Q: How does a binder grip a site where greasy valine, leucine and isoleucine side chains lie beside arginine, histidine and glutamine? It has to cover the nonpolar atoms without leaving polar groups short of partners. The target is a calcium-binding protein from Actinomycetes, possibly one domain of it, and the binder is a nanobody.

The target sequence is: MTSLSDAELDALVEQAIVDAYDEREQHAAFHALLEEHLIMPFQTSVLGVQVTVTKIDTSPGGEIVGICTRGKHRQAIGILSLPLPTPRPVGAEWIDAYRHWAC

The starting nanobody is: QVQLQESGGGLVQAGGSLRLSCTTSGFTISNNTLSWFRQAPGEEREFVGAINAFFEITDYADSVKGRFTISRDNAKNTFYLQMNSLKTEDTAVYYCAKVANLANYRYASGENYWGQGTQVTVSS

A model of the two together, with the target as the first chain:
């Protein structure tokens, strides 16, 4: 069960963007928090196929992506679309905050 | 801003073929999963198929398997639905979408980013 209320997510978002004044800086702030706090690797699923998220990155358009691997194949996929496993990876609250901010 | 726009709909005789296009902007299509849905009058939107090209993963509704194929052109920010052996029951408004949550990609979630739709009419 996802655990955070809207008020708790608002507080995380405020913390993340306290020194970030435009959208580009705010994306970068979330990227830095995910890089610091999200424990990888973790498993997820793409169209019913299990893949492993090994790190995060930023797309050319500014979207935060998970670098997903399956065998020798690697693909960057938008982090917000990836289902989280149970139990959730440590630091996943920052994915929740990023989703909340992006809404 | 994420935008999707379908085109290529029209009137076609049963047994014929039609190719739909979905032109996108505001996101990198190679980093996302893209889908087609359709809606007949009085019905809910129904899953047609989805693609994630890099893992070479596709999934299709049973009713269209073997007849419909999804492809993409990352350089043009466009993906396609090739529809062959069309039947009158394929008549619908076809919608393309950027999948917001892969956990429920077969459902027409309100969280998805949707195009405005293109009409396909298959006459007998």
């Amino acid at each position: 069960m996802t655990s955070l209320s809207d008020a708790e997510l608002d507080a995380l978002v405020e913390q993340a963007i306290v020194d970030a004044y435009d959208e580009r800086e705010q994306h970068a702030a979330f990227h830095a928090l995910l890089e610091e706090h999200l424990i990888m690797p973790f498993q997820t699923s793409v169209l019913g196929v299990q893949v492993t998220v090994t790190k995060i990155d930023t797309s050319p358009g500014g979207e935060i992506v998970g670098i997903c691997t399956r065998g020798k194949h690697r693909q960057a996929i938008g982090i917000l679309s990836l289902p989280l496993p149970t139990p959730r990876p440590v630091g996943a609250e920052w994915i929740d905050a990023y989703r909340h901010w992006a809404c | 801003q994420v935008q999707l726009q379908e085109s290529g709909g029209g009137l076609v005789q049963a047994g014929g073929s039609l190719r739909l296009s979905c032109t996108t902007s505001g996101f990198t299509i190679s980093n996302n999963t893209l889908s087609w849905f359709r809606q007949a009058p009085g019905e809910e939107r129904e899953f047609v198929g989805a693609i994630n090209a890099f893992f070479e993963i596709t999934d299709y509704a049973d009713s269209v398997k073997g007849r419909f194929t999804i492809s993409r052109d990352n350089a043009k920010n466009t993906f396609y639905l090739q529809m062959n052996s069309l039947k009158t029951e394929d008549t619908a408004v076809y919608y393309c979408a950027k999948v917001a949550n892969l956990a429920n990609y077969r459902y027409a979630s309100g969280e998805n980013y949707w195009g405005q739709g293109t009409q396909v009419t298959v006459s007998s």

A: All structures and binding effects discussed here are computed predictions, not measurements. Numbering runs sequentially along each chain and follows no antibody scheme.

In the starting model, binder T33, A50, I57 and Y105 gather around target L47, a loop residue. Binder F55, in CDR2, lies against the target's strands, and binder N52 hydrogen-bonds to target Q75. CDR3 reaches target S81 and P83. Each candidate carries one replacement and is compared with the parent, the best design so far.

Q: What does L102→S do in the binder's CDR3?

A: The leucine rests against target S81 and P83, and its backbone hydrogen-bonds to that of S81. The candidate underperforms badly in silico, and no reliable bound arrangement emerges. Serine could make the same backbone bond, so the likely loss is the nonpolar bulk that helps seat the loop.

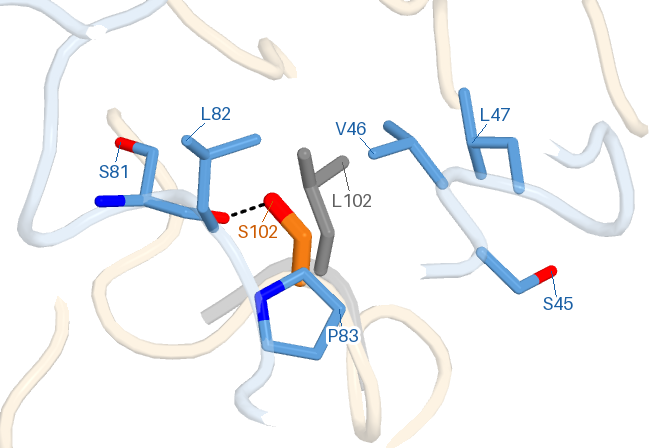
Binder L102→S is shown with target S45, V46, L47, S81, L82 and P83, with the old side chain gray, the new one orange and the target's residues blue. These views use one predicted model apiece and draw its polar contacts as dashes; the text goes by what most predictions agree on, which may be fewer bonds.

Q: What about T33→L, in CDR1?

A: The threonine touches target L47. With leucine, the nanobody is predicted to bind more weakly. Its placement is too uncertain to assign contacts, but the longer side chain may crowd a space that neighboring binder residues share.

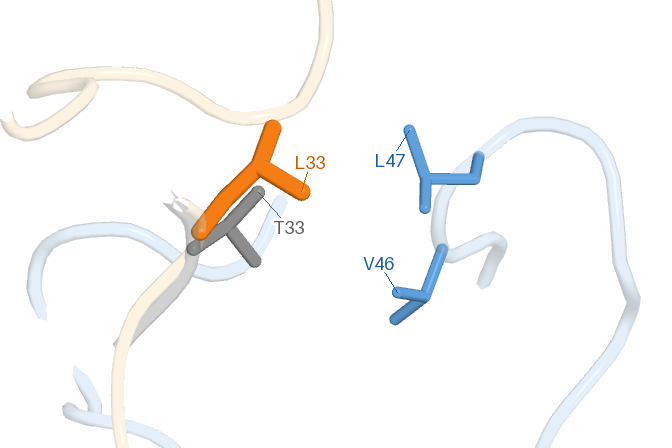
Binder T33→L is shown beside target V46 and L47.

Q: How does N101→S fare?

A: This CDR3 asparagine only grazes target S81. The candidate outperforms the starting design in silico and becomes the parent. Serine also makes little contact with S81, but binder L102 now leans on target I77 instead of S81 and P83. The benefit may therefore be indirect, with a smaller residue letting the loop settle differently.

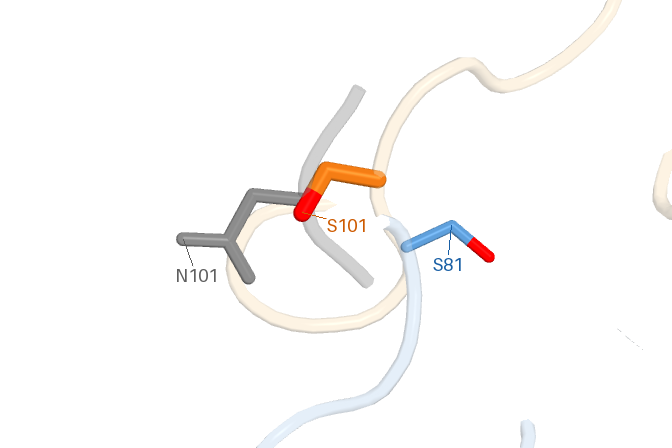
Binder N101→S is shown near target S81.

Q: With S101 in place, what happens with A50→L?

A: The alanine, in CDR2, sits against target L47. This replacement is predicted to be strongly deleterious. The model cannot place the nanobody with confidence, which suggests that a space suited to a methyl group cannot take a branched chain.

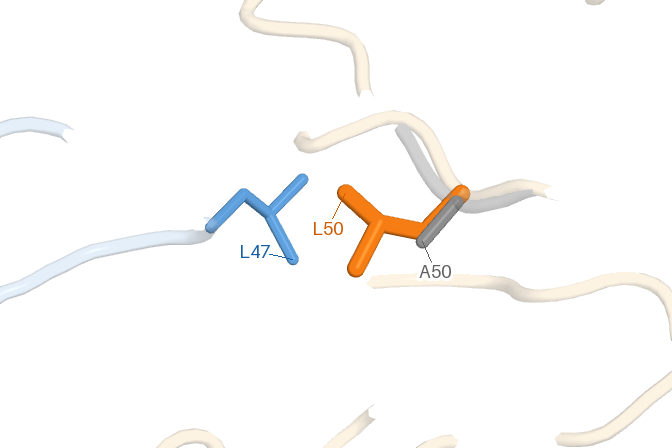
Binder A50→L is overlaid on the parent's pose beside target L47.

Q: And A50→W?

A: Tryptophan replaces the same methyl group next to target L47, and predicted binding is far weaker. There is no dependable complex to inspect, but a rigid double ring would probably collide with L47 or the surrounding binder residues.

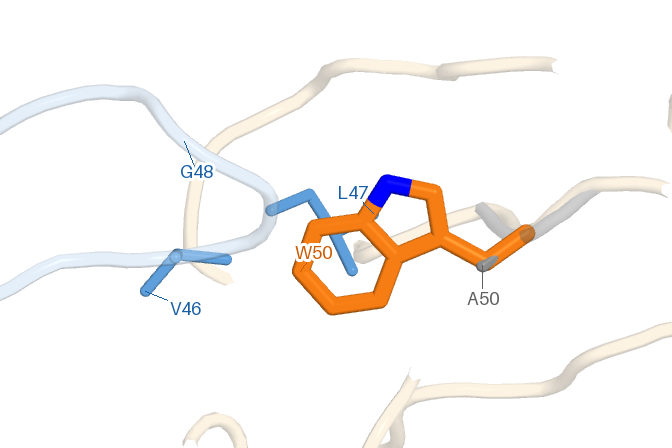
Binder A50→W is overlaid on the parent's pose with target V46, L47 and G48.

Q: What does A50→M give?

A: Again the alanine's contact with target L47 is at stake. The candidate underperforms by a wide margin in silico, with no settled binding geometry. Methionine is flexible and unbranched, so size is the simplest explanation for all three results here. The parent keeps A50.

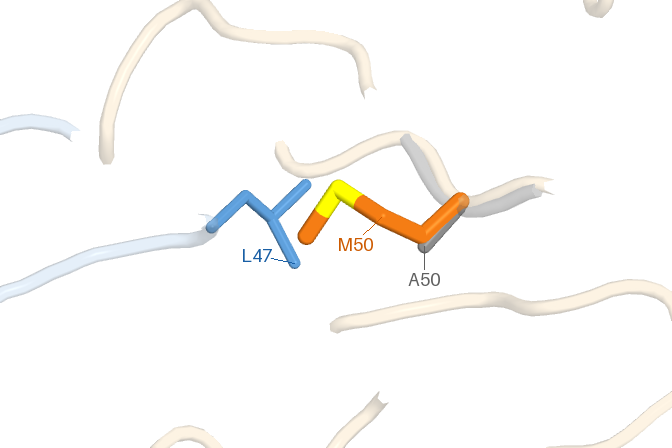
Binder A50→M is overlaid on the parent's pose next to target L47.

Q: What is the effect of S101→G?

A: The parent's serine just brushes target S81. Glycine is predicted to be highly deleterious, leaving the bound position uncertain. So slight a contact does not explain this. Glycine may make CDR3 too flexible, whereas serine may be compact enough to improve on asparagine while still restraining the backbone.

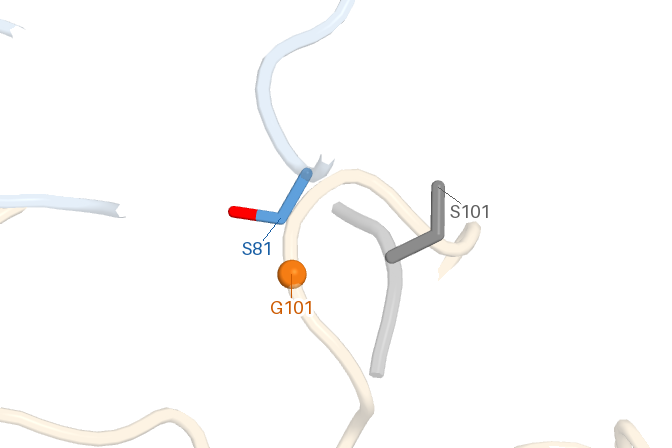
Binder S101→G is overlaid on the parent's pose near target S81.

Q: How about F55→T, in CDR2?

A: In the parent, the phenylalanine nestles among target V46, V51, C68, T69, R70, H73 and Q75, and its backbone hydrogen-bonds to R70. The candidate is predicted to bind much more weakly, and yields no trustworthy complex. Threonine is short and partly polar, so it probably leaves much of the ring's space empty.

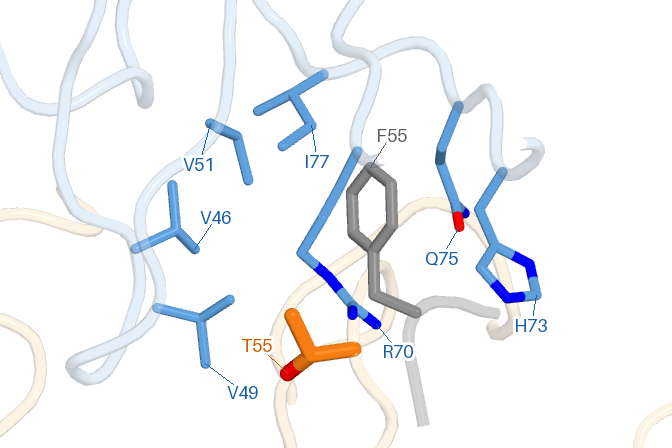
Binder F55→T is shown among target V46, V49, V51, R70, H73, Q75 and I77.

Q: And F55→L?

A: This exchanges the same ring, lying against the target's strands, for an aliphatic group. It greatly underperforms the parent in silico. Leucine keeps the backbone bond to target R70 and still touches V46, H73 and Q75, but loses the packing against V51, C68, T69 and R70. Hydrophobicity alone seems insufficient, and the ring's reach and flat shape probably matter.

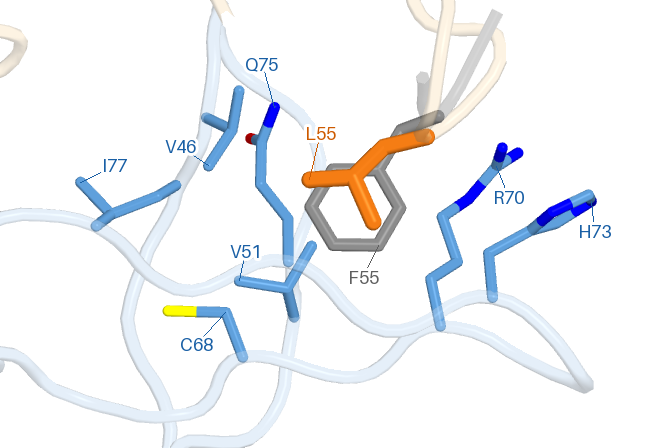
Binder F55→L is shown among target V46, V51, C68, R70, H73, Q75 and I77.

Q: What comes of Y105→M?

A: The tyrosine reaches from CDR3 to lie against target L47. Methionine is predicted to be very deleterious, and its contacts cannot be assigned reliably. A thin, flexible chain may be a poor substitute for the broad face that an aromatic ring offers a leucine.

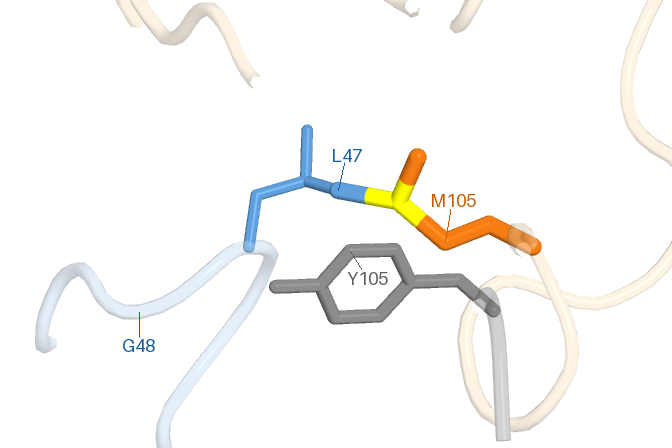
Binder Y105→M is shown with target L47 and G48.

Q: What about N52→D?

A: The asparagine touches target V46 and hydrogen-bonds to target Q75. With aspartate, the nanobody is predicted to bind far more weakly, and finds no convincing position. The shape hardly changes, but the side chain can no longer donate a hydrogen bond. It also brings a negative charge next to a valine, where shedding water would probably be costly.

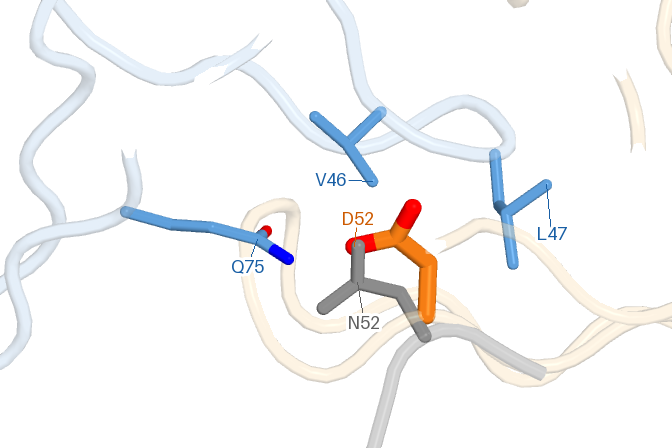
Binder N52→D is overlaid on the parent's pose with target V46, L47 and Q75.

Q: How does A103→L compare with the parent?

A: This CDR3 alanine contacts target P83. The replacement is predicted to be neutral and is not carried forward. Leucine touches target L82 and P83, and its backbone bonds to that of target S81. Binder I57 also gains contact with target R70, while binder L102 reaches target V46 and adds a backbone hydrogen bond to S81. The extra contacts bring no clear advantage, perhaps because ordering the larger side chain and adjusting the loop offset them.

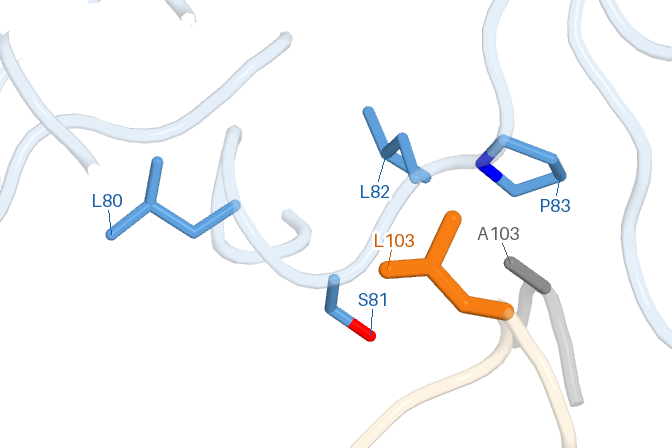
Binder A103→L is shown with target L80, S81, L82 and P83.

Q: What does Y105→W do?

A: It swaps the ring resting on target L47 for a larger one. In silico, the candidate underperforms severely, with no well-defined bound state. Being aromatic is apparently not enough. Together with the methionine result, this suggests a need for tyrosine's particular dimensions, or possibly its hydroxyl.

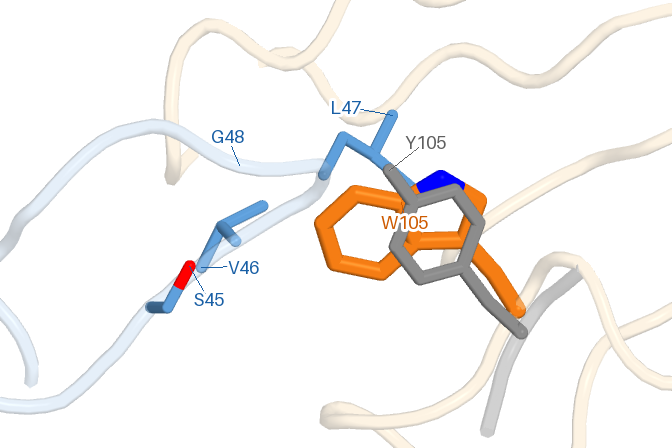
Binder Y105→W is overlaid on the parent's pose with target S45, V46, L47 and G48.

Q: And A53→V, in CDR2?

A: The alanine has no consistent contact with the target. The candidate is predicted to bind more tightly, so V53 joins S101 in the parent. Valine makes no lasting contact either. Elsewhere, the backbones of binder A100 and L102 gain hydrogen bonds to target S81, while binder F55 loses touch with target V51. The branched side chain may brace the binder's loops, though the contacts do not reveal how.

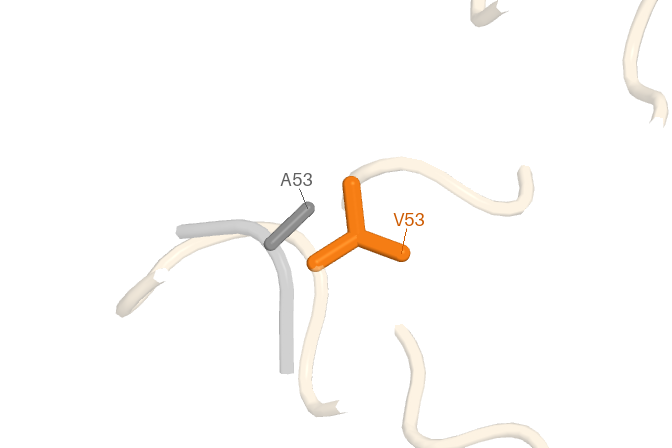
Binder A53→V is shown with no target residue close enough to be drawn.

Q: What happens with F54→M?

A: In this parent, the phenylalanine lies along target H73, R74 and Q75. The replacement is predicted to be beneficial and is carried forward. Methionine touches only Q75, but its neighbor, binder F55, gains contact with target V51 and R74 and a backbone hydrogen bond to R70. Binder N31 loses a backbone hydrogen bond to target Q75. A slimmer, more pliable residue at 54 plausibly lets F55 seat more fully.

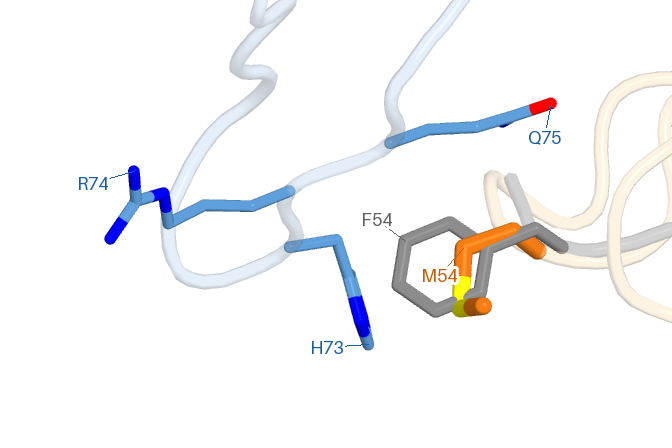
Binder F54→M is shown beside target H73, R74 and Q75.

Q: How does A103→E fare?

A: The alanine still rests on target P83. Predicted binding is essentially unchanged, and the parent keeps A103. Glutamate maintains the P83 contact, probably through its nonpolar stem while the charge stays in water. An exposed position would also explain why leucine is tolerated.

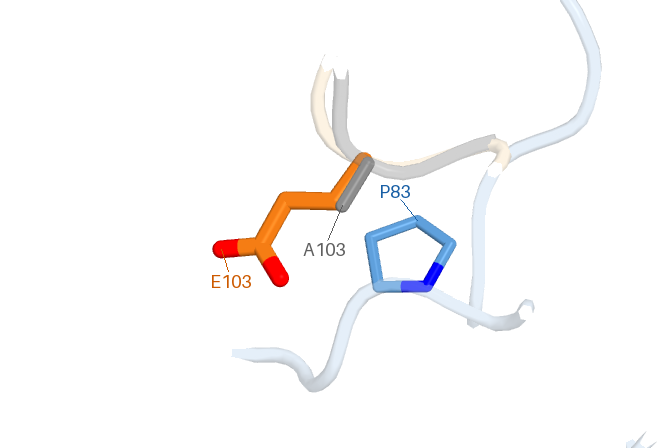
Binder A103→E is shown next to target P83.

Q: Which design is best overall?

A: The nanobody carrying A53→V/F54→M/N101→S, which is predicted to bind much more tightly than the starting design and has a confidently modelled interface.

Its sequence is: QVQLQESGGGLVQAGGSLRLSCTTSGFTISNNTLSWFRQAPGEEREFVGAINVMFEITDYADSVKGRFTISRDNAKNTFYLQMNSLKTEDTAVYYCAKVASLANYRYASGENYWGQGTQVTVSS

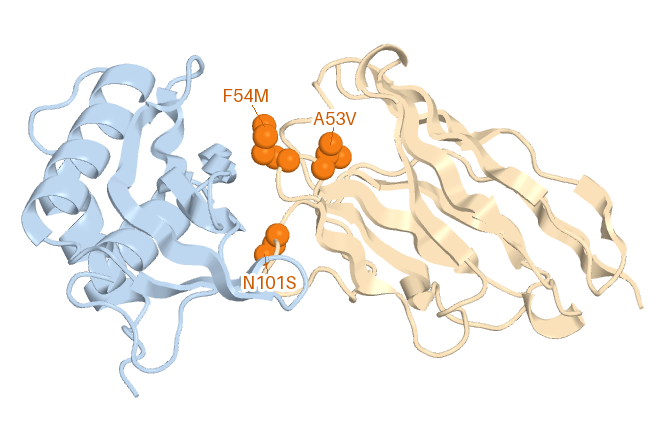
The whole final complex is shown with the target pale blue, the binder pale orange and the side chains of A53→V/F54→M/N101→S as orange spheres.

Q: What does this target want from a binder?

A: The predictions favor phenylalanine at binder position 55, fitted against the target's strands, and a neutral amide at 52 to hydrogen-bond with target Q75. Around target L47, they favor a close fit from the binder's small T33 and A50 and its aromatic Y105. Binder I57 also contributes contacts there, though no candidate tests it. In CDR3, they favor leucine at 102, lying on target I77 while the loop's backbone bonds to target S81.

The predicted gains come from the neighbors of these anchors: valine at binder position 53, methionine at 54 and serine at 101, all of which seem to act indirectly. Position 103 accepts alanine, leucine or glutamate about equally. The predictions argue against added bulk at 33 or 50, a negative charge at 52, smaller side chains at 55, glycine at 101, serine at 102, and methionine or tryptophan at 105.